The starting design was a nanobody of 114 residues that lay against a largely helical patch of its target, a DUF4926 domain-containing protein from Desulfoluna. All the structures and binding changes described here were computational predictions rather than experimental observations.

Target sequence: MGCIERYFKLRRGDIVFVKYTFEALDNLLVVTTVNRDRDIIVLRIAPGCEDEVERVLESFEGTVCLEEIEAPDFHESR

Starting nanobody: QVQLQESGGGLVQAGGSLRLSCAASGSIGSDYDAGWYRQAPGKQREFVAISLGERLYYAGSVKGRFTISRDNAKNTVYLQMNSLEPEDTAVYYCNVLWDDRFYWGQGTQVTVSA

Predicted starting complex, target first:
Amino acid sequence: MGCIERYFKLRRGDIVFVKYTFEALDNLLVVTTVNRDRDIIVLRIAPGCEDEVERVLESFEGTVCLEEIEAPDFHESR
Amino acid sequence: QVQLQESGGGLVQAGGSLRLSCAASGSIGSDYDAGWYRQAPGKQREFVAISLGERLYYAGSVKGRFTISRDNAKNTVYLQMNSLEPEDTAVYYCNVLWDDRFYWGQGTQVTVSA
Repeated sequence: MGCIERYFKLRRGDIVFVKYTFEALDNLLVVTTVNRDRDIIVLRIAPGCEDEVERVLESFEGTVCLEEIEAPDFHESR
Repeated sequence: QVQLQESGGGLVQAGGSLRLSCAASGSIGSDYDAGWYRQAPGKQREFVAISLGERLYYAGSVKGRFTISRDNAKNTVYLQMNSLEPEDTAVYYCNVLWDDRFYWGQGTQVTVSA
């Protein structure tokens, strides 16, 4: 099994907060912006870390608005 | 480099207030980001309040009760905690992000009795 990917839409200004918080708490995932012209991030989560990541996401409730979405319509081109 | 010293923790009755301080010393500029985190017994560390540039973020459970602030002349970050509840009992940690590095304090215990 590879890494688990979860995609979220949020305000661009809040991306730094999300990165800061995950980096400060555990470093168990990589937060990457998907297409710099969009307000979409992907969390690449190591297997076994899903519950910890979910707990951190739940802690954002009332702080920032994260809308989980399906993987964006883009190809595996770089 | 940068050292952080937390103070202001202690025992307080529910409904009470405390003010935590986090004094930064060493080679630090005035453009750092700062935050407060806490860890209750048997639980994982969670975010409480974060100051990033001009933006302030609070955990939903503390919003309206806690206020993060700073005194740039003293390189000190504060957490004013009002209307404390027993569920706020935890070790509180401050951190600072400066020059692309995180710095952590050793924590200060806050205990809220019913």

With each chain numbered sequentially, not by an antibody scheme, the binder's CDR2 gathered Ile50, Leu52 and Tyr57 around the target's Phe17, while its CDR3 placed Asn95, Leu97 and Phe102 around the target's Tyr20. The nanobody's framework took part too. Its Phe47 met target Phe17 and Thr63, its Tyr37, Arg45 and Trp104 covered the patch formed by target Ala24 and Leu25, and its Gln44 hydrogen-bonded to target Glu52 and Arg55. Each candidate was made from the best design so far, the incumbent, and compared with it.

The predicted effect of changing the binder's Leu52 to Phe was a large reduction in binding. This CDR2 leucine had rested against target Val16, Phe17 and Tyr20, and with phenylalanine the nanobody could not be placed reliably. Both side chains are hydrophobic, so the trouble may have been fitting a larger, flat ring where a branched chain had been.

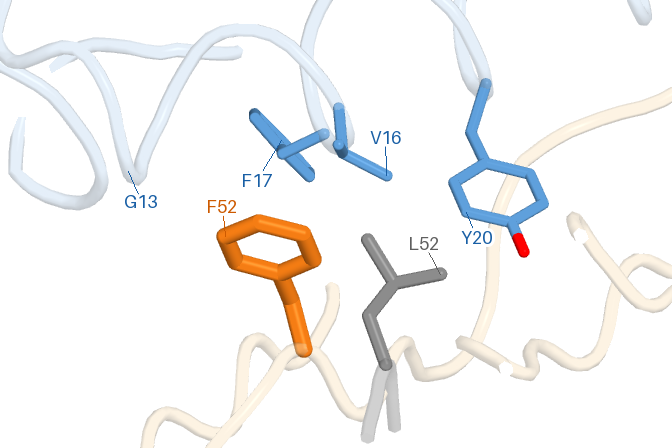
Leu52 to Phe, with the old side chain in gray, the new one in orange, and target Gly13, Val16, Phe17 and Tyr20 in blue. Each close-up shows one of several predicted models, with close polar atoms joined by dashes; some don't hold up in repeat predictions, and the text doesn't count them.

It seemed that Tyr57 to Arg in CDR2, together with Leu97 to Phe in CDR3, left predicted affinity far lower. Tyr57 had hydrogen-bonded to target Asp14 and the backbone of Gly13 while lying against Phe17, Thr63 and Val64, and Leu97 had leaned on target Tyr20. No dependable complex emerged, and the pair alone could not show which substitution was responsible.

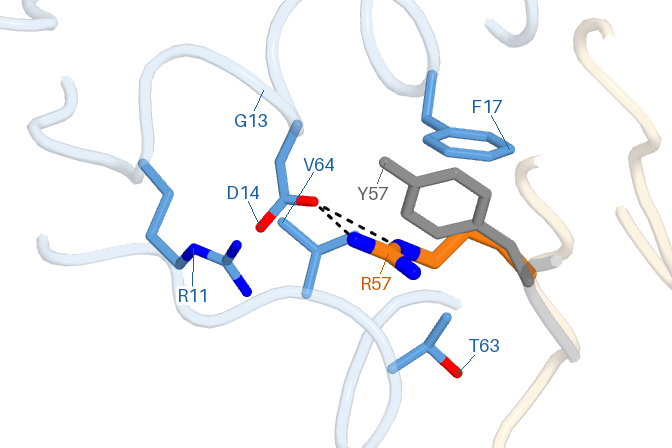
Tyr57 to Arg, near target Arg11, Gly13, Asp14, Phe17, Thr63 and Val64.

As for Tyr57 to Ile on its own, modelled binding suffered badly, and the nanobody's position became uncertain. Isoleucine kept the site hydrophobic but had neither the ring nor the hydroxyl that reached target Gly13 and Asp14. A greasy side chain was apparently not enough.

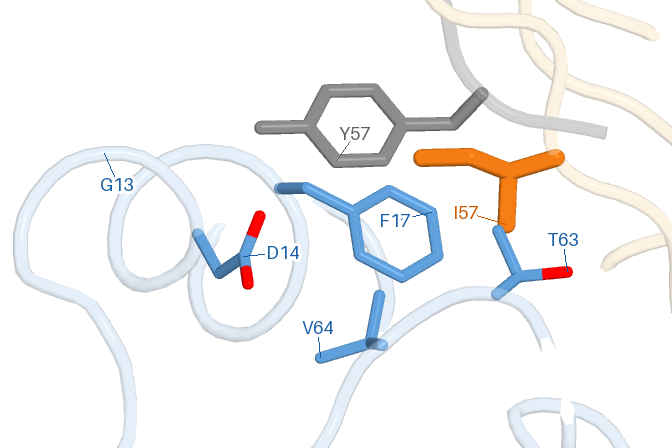
Tyr57 to Ile, with target Gly13, Asp14, Phe17, Thr63 and Val64.

The outcome of Leu97 to Tyr with Phe102 to His, both in CDR3, was a predicted gain in binding. Tyr97 lay against target Tyr20, as the leucine had. His102 gave up the phenylalanine's contact with Tyr20, stayed against target Glu23 and Ala24, and added a hydrogen bond to Glu23. An aromatic partner for Tyr20 and a polar ring beside an acid were both plausible benefits, though neither was tested alone. This candidate became the incumbent.

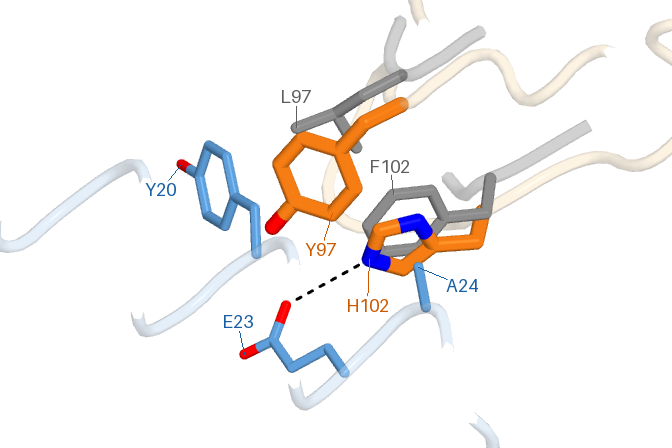
Leu97 to Tyr and Phe102 to His, beside target Tyr20, Glu23 and Ala24.

Judged against that new incumbent, the computed effect of Asp33 to Met in CDR1 was neutral. The aspartate had only grazed target Tyr20, whereas methionine settled against it. At the same time the binder's Leu52 lost its contact with that ring, so one hydrophobic contact may simply have replaced another. Asp33 stayed.

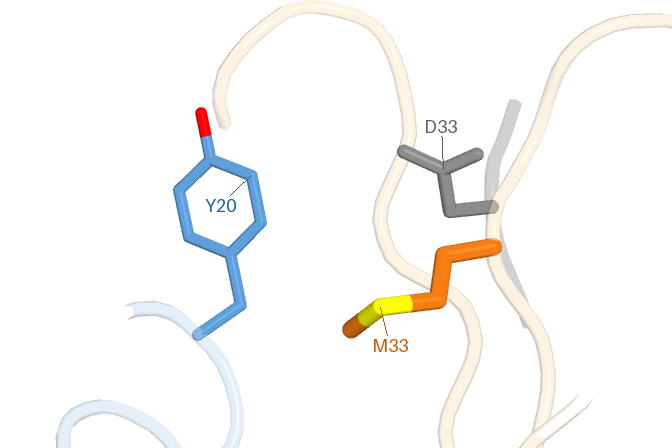
Asp33 to Met, next to target Tyr20.

Pairing Tyr57 to Asn with Ala59 to Ser, both in CDR2, appeared to leave predicted affinity much lower. There was no trustworthy arrangement to inspect. Ala59 had merely brushed target Thr63, while Tyr57 had spanned from Asp14 to Val64, a distance the short asparagine was unlikely to cover. That made the lost tyrosine the likelier cause, without clearing the serine.

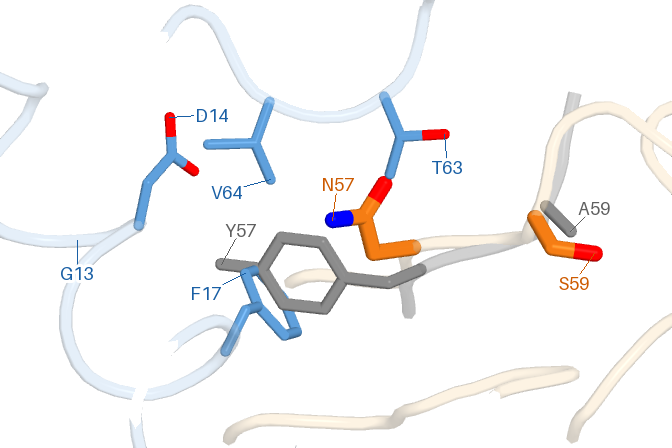
Tyr57 to Asn and Ala59 to Ser, with target Gly13, Asp14, Phe17, Thr63 and Val64.

With Leu52 to Asp, computed binding suffered severely. The model found no convincing way to seat this candidate. Aspartate is close to leucine in size, but burying its charge against target Val16, Phe17 and Tyr20 would probably have meant shedding water with no positive partner to compensate.

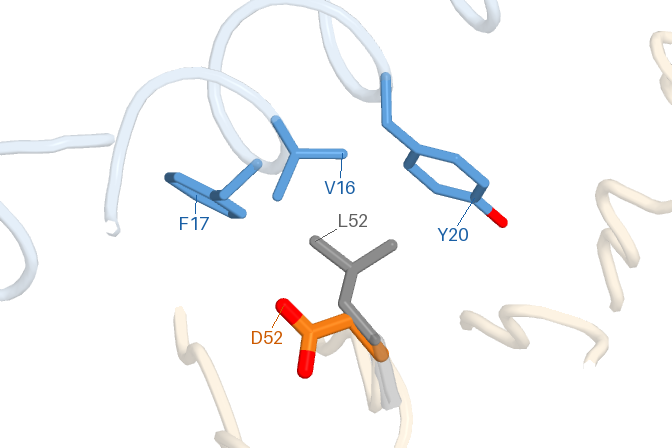
Leu52 to Asp, facing target Val16, Phe17 and Tyr20.

The result of Tyr57 to Ser was a large loss of predicted binding, again without a reliable structure. Serine retained a hydroxyl, but presumably held it too close to the backbone to reach target Gly13 and Asp14. It also offered little surface to replace the ring against target Phe17.

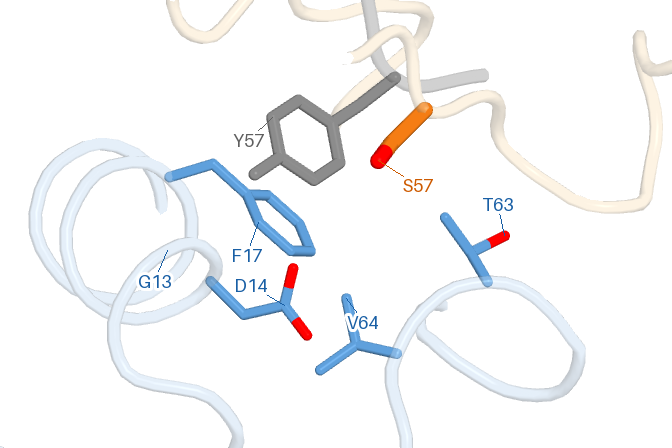
Tyr57 to Ser, among target Gly13, Asp14, Phe17, Thr63 and Val64.

The modelled effect of Tyr57 to Arg combined with Tyr58 to Ala was a steep reduction in binding. The binder's Tyr58 had hydrogen-bonded to target Thr63 through its backbone, which alanine could in principle also do, so suspicion fell mainly on position 57. Arginine might look like a natural partner for target Asp14, yet neither candidate carrying it there yielded a credible complex.

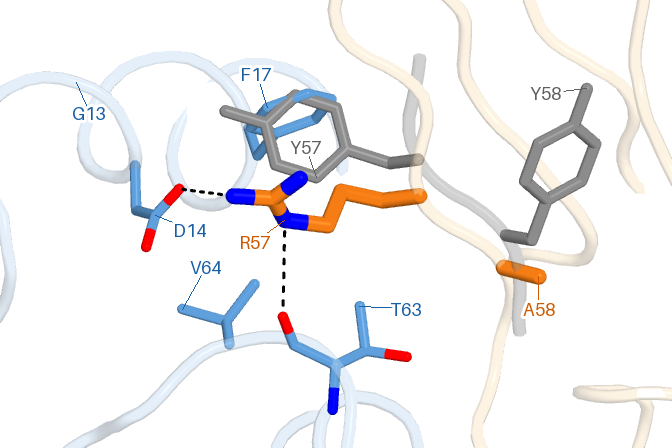
Tyr57 to Arg and Tyr58 to Ala, with target Gly13, Asp14, Phe17, Thr63 and Val64.

It seemed that changing the binder's Arg55 to Leu left predicted affinity where it was. This CDR2 arginine had formed a salt bridge with target Asp14 in the starting design. In the incumbent it touched target Gly13 and hydrogen-bonded to its backbone, but also sat near the like charge of target Arg11. Leucine only skimmed Gly13, so relief from repulsion may have balanced the lost contacts. The arginine was kept.

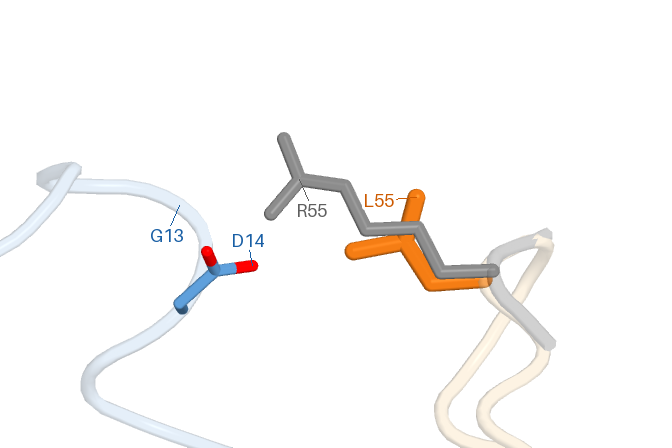
Binder Arg55 to Leu, beside target Gly13 and Asp14.

On the matter of Leu52 to Trp, modelled binding suffered heavily, and no placement on the target was secure. Tryptophan was probably too bulky for the space beside target Val16, Phe17 and Tyr20. Taken with phenylalanine and aspartate, it suggested a site that needed both modest size and a nonpolar surface.

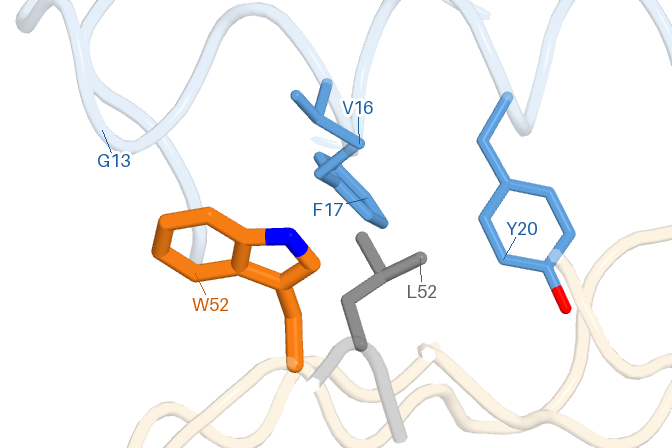
Leu52 to Trp, with target Gly13, Val16, Phe17 and Tyr20.

The outcome of Ala34 to Tyr in CDR1 was a gain in computed binding. Alanine had made no lasting contact with the target, and the tyrosine only just reached target Tyr20. Meanwhile the binder's Tyr57 lost its hydrogen bond to the backbone of target Gly13. These contacts did not explain the gain, but Tyr34 was carried forward in the new incumbent.

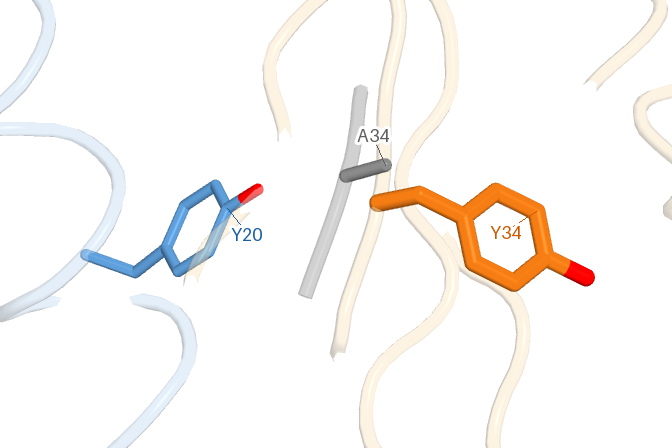
Ala34 to Tyr, near target Tyr20.

The predicted effect of Tyr58 to Arg, judged against that incumbent, was neutral. The hydrogen bond from this CDR2 position to target Thr63 survived, as made sense for a bond formed by the binder's backbone. The side chain seemed to matter little, and Tyr58 remained.

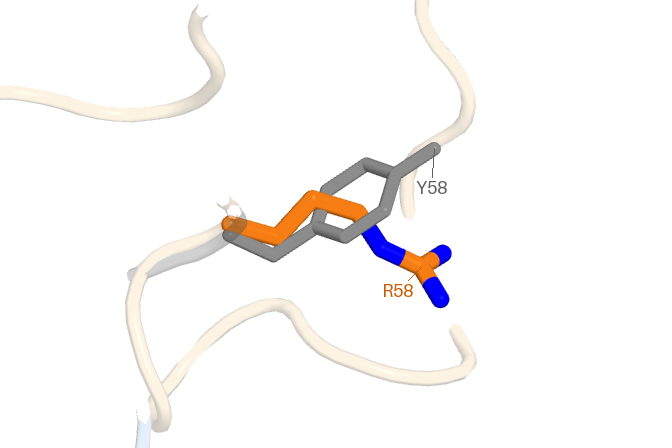
Tyr58 to Arg, with no target residue close enough to be drawn.

Ala59 to Ile appeared to leave predicted affinity higher. Where the alanine in CDR2 had made glancing contact with target Thr63, isoleucine pressed against the target's Ser59. The larger branched side chain probably filled space along that helix that a methyl group could not reach. This candidate took over as the incumbent.

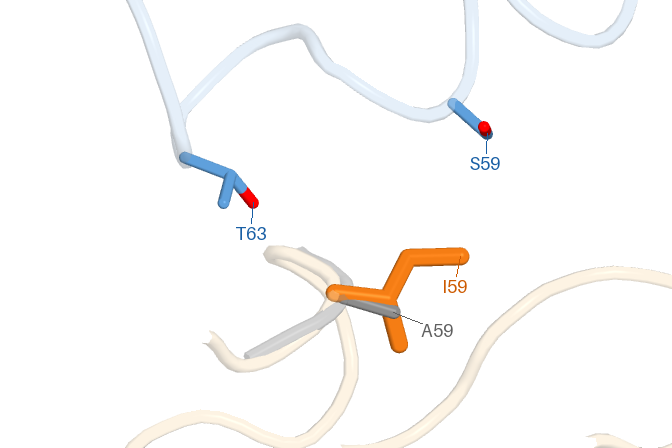
Binder Ala59 to Ile, beside target Ser59 and Thr63.

When it came to Ile59 to Leu, modelled binding was essentially unaffected. Leucine met target Ser59 just as isoleucine had, suggesting that nonpolar bulk counted for more here than where the chain branched. Ile59 stayed in place.

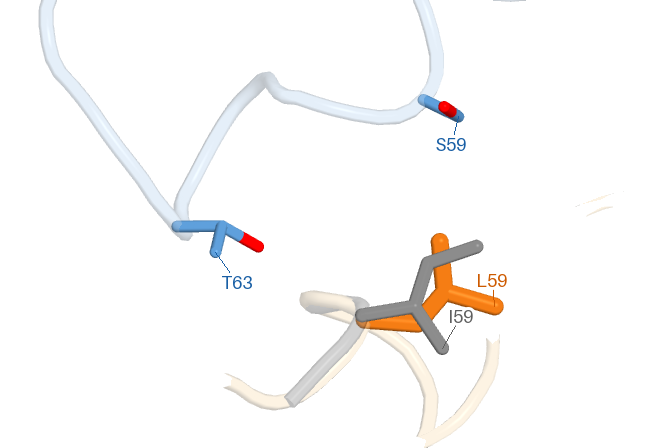
Binder Ile59 to Leu, with target Ser59 and Thr63.

The result of Ile50 to Trp with Tyr57 to Met was a large predicted loss of binding. Both CDR2 residues had rested on target Phe17, and Tyr57 had regained its hydrogen bond to the Gly13 backbone in the incumbent. The candidate could not be positioned with any certainty. Tryptophan may have crowded Phe17, but every other replacement of Tyr57 had also fared badly, so the effect at position 50 remained unknown.

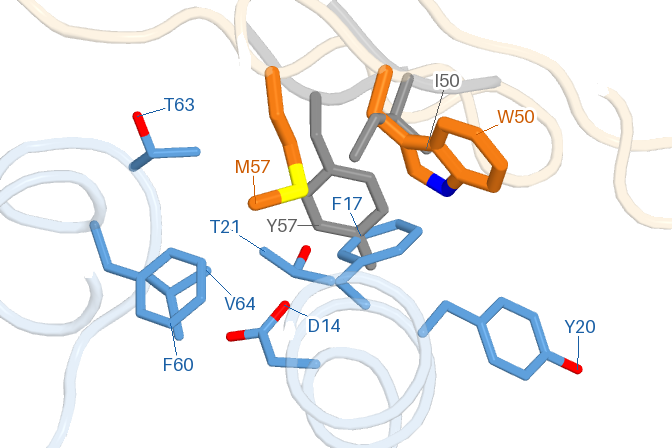
Ile50 to Trp and Tyr57 to Met, among target Asp14, Phe17, Tyr20, Thr21, Phe60, Thr63 and Val64.

The computed effect of Asp33 to Asn was neutral. By now the CDR1 aspartate lay against target Tyr20, and the similarly shaped asparagine did the same. As with methionine earlier, removing the charge made little apparent difference, and the incumbent stood.

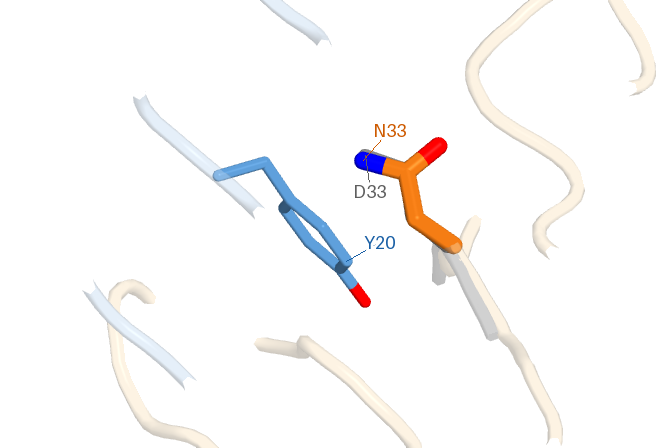
Asp33 to Asn, beside target Tyr20.

The best design overall therefore carried Ala34 to Tyr, Ala59 to Ile, Leu97 to Tyr and Phe102 to His. Its predicted binding was far better than that of the starting nanobody, although confidence in the modelled interface was only moderate.

Final nanobody: QVQLQESGGGLVQAGGSLRLSCAASGSIGSDYDYGWYRQAPGKQREFVAISLGERLYYIGSVKGRFTISRDNAKNTVYLQMNSLEPEDTAVYYCNVYWDDRHYWGQGTQVTVSA

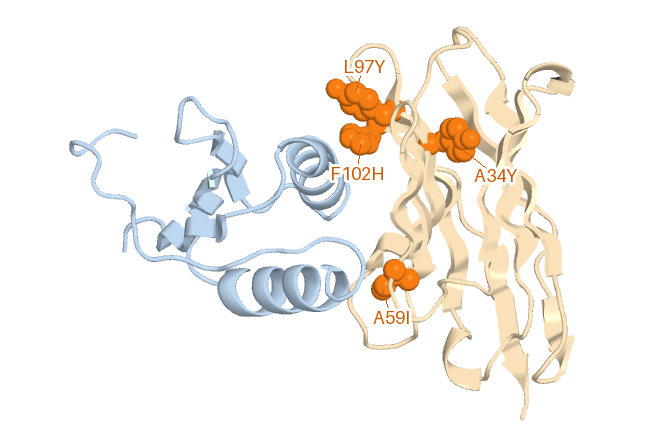
The whole final complex, with the target in pale blue, the binder in pale orange, and the side chains that differ from the start as orange spheres.

The predictions favored a binder that closely covered the target's Phe17 and Tyr20 and supplied hydrogen bonds around them. In CDR2, that meant tyrosine at 57, with its ring on target Phe17, Thr63 and Val64 and its hydroxyl available to Gly13 and Asp14. It also meant a compact, nonpolar leucine at 52 and isoleucine or leucine at 59. In CDR3, the favored pair was tyrosine at 97 against target Tyr20 and histidine at 102 bonded to target Glu23. Tyrosine at binder position 34 helped for reasons that stayed unclear. Ile50 and the framework's Tyr37, Gln44, Arg45, Phe47 and Trp104 also lined the interface, though their individual importance was not tested.

Binder positions 33, 55 and 58 tolerated the single substitutions tried, with no predicted benefit. The things to avoid, on this evidence, were an aromatic ring or a negative charge at 52, and giving up the tyrosine at 57.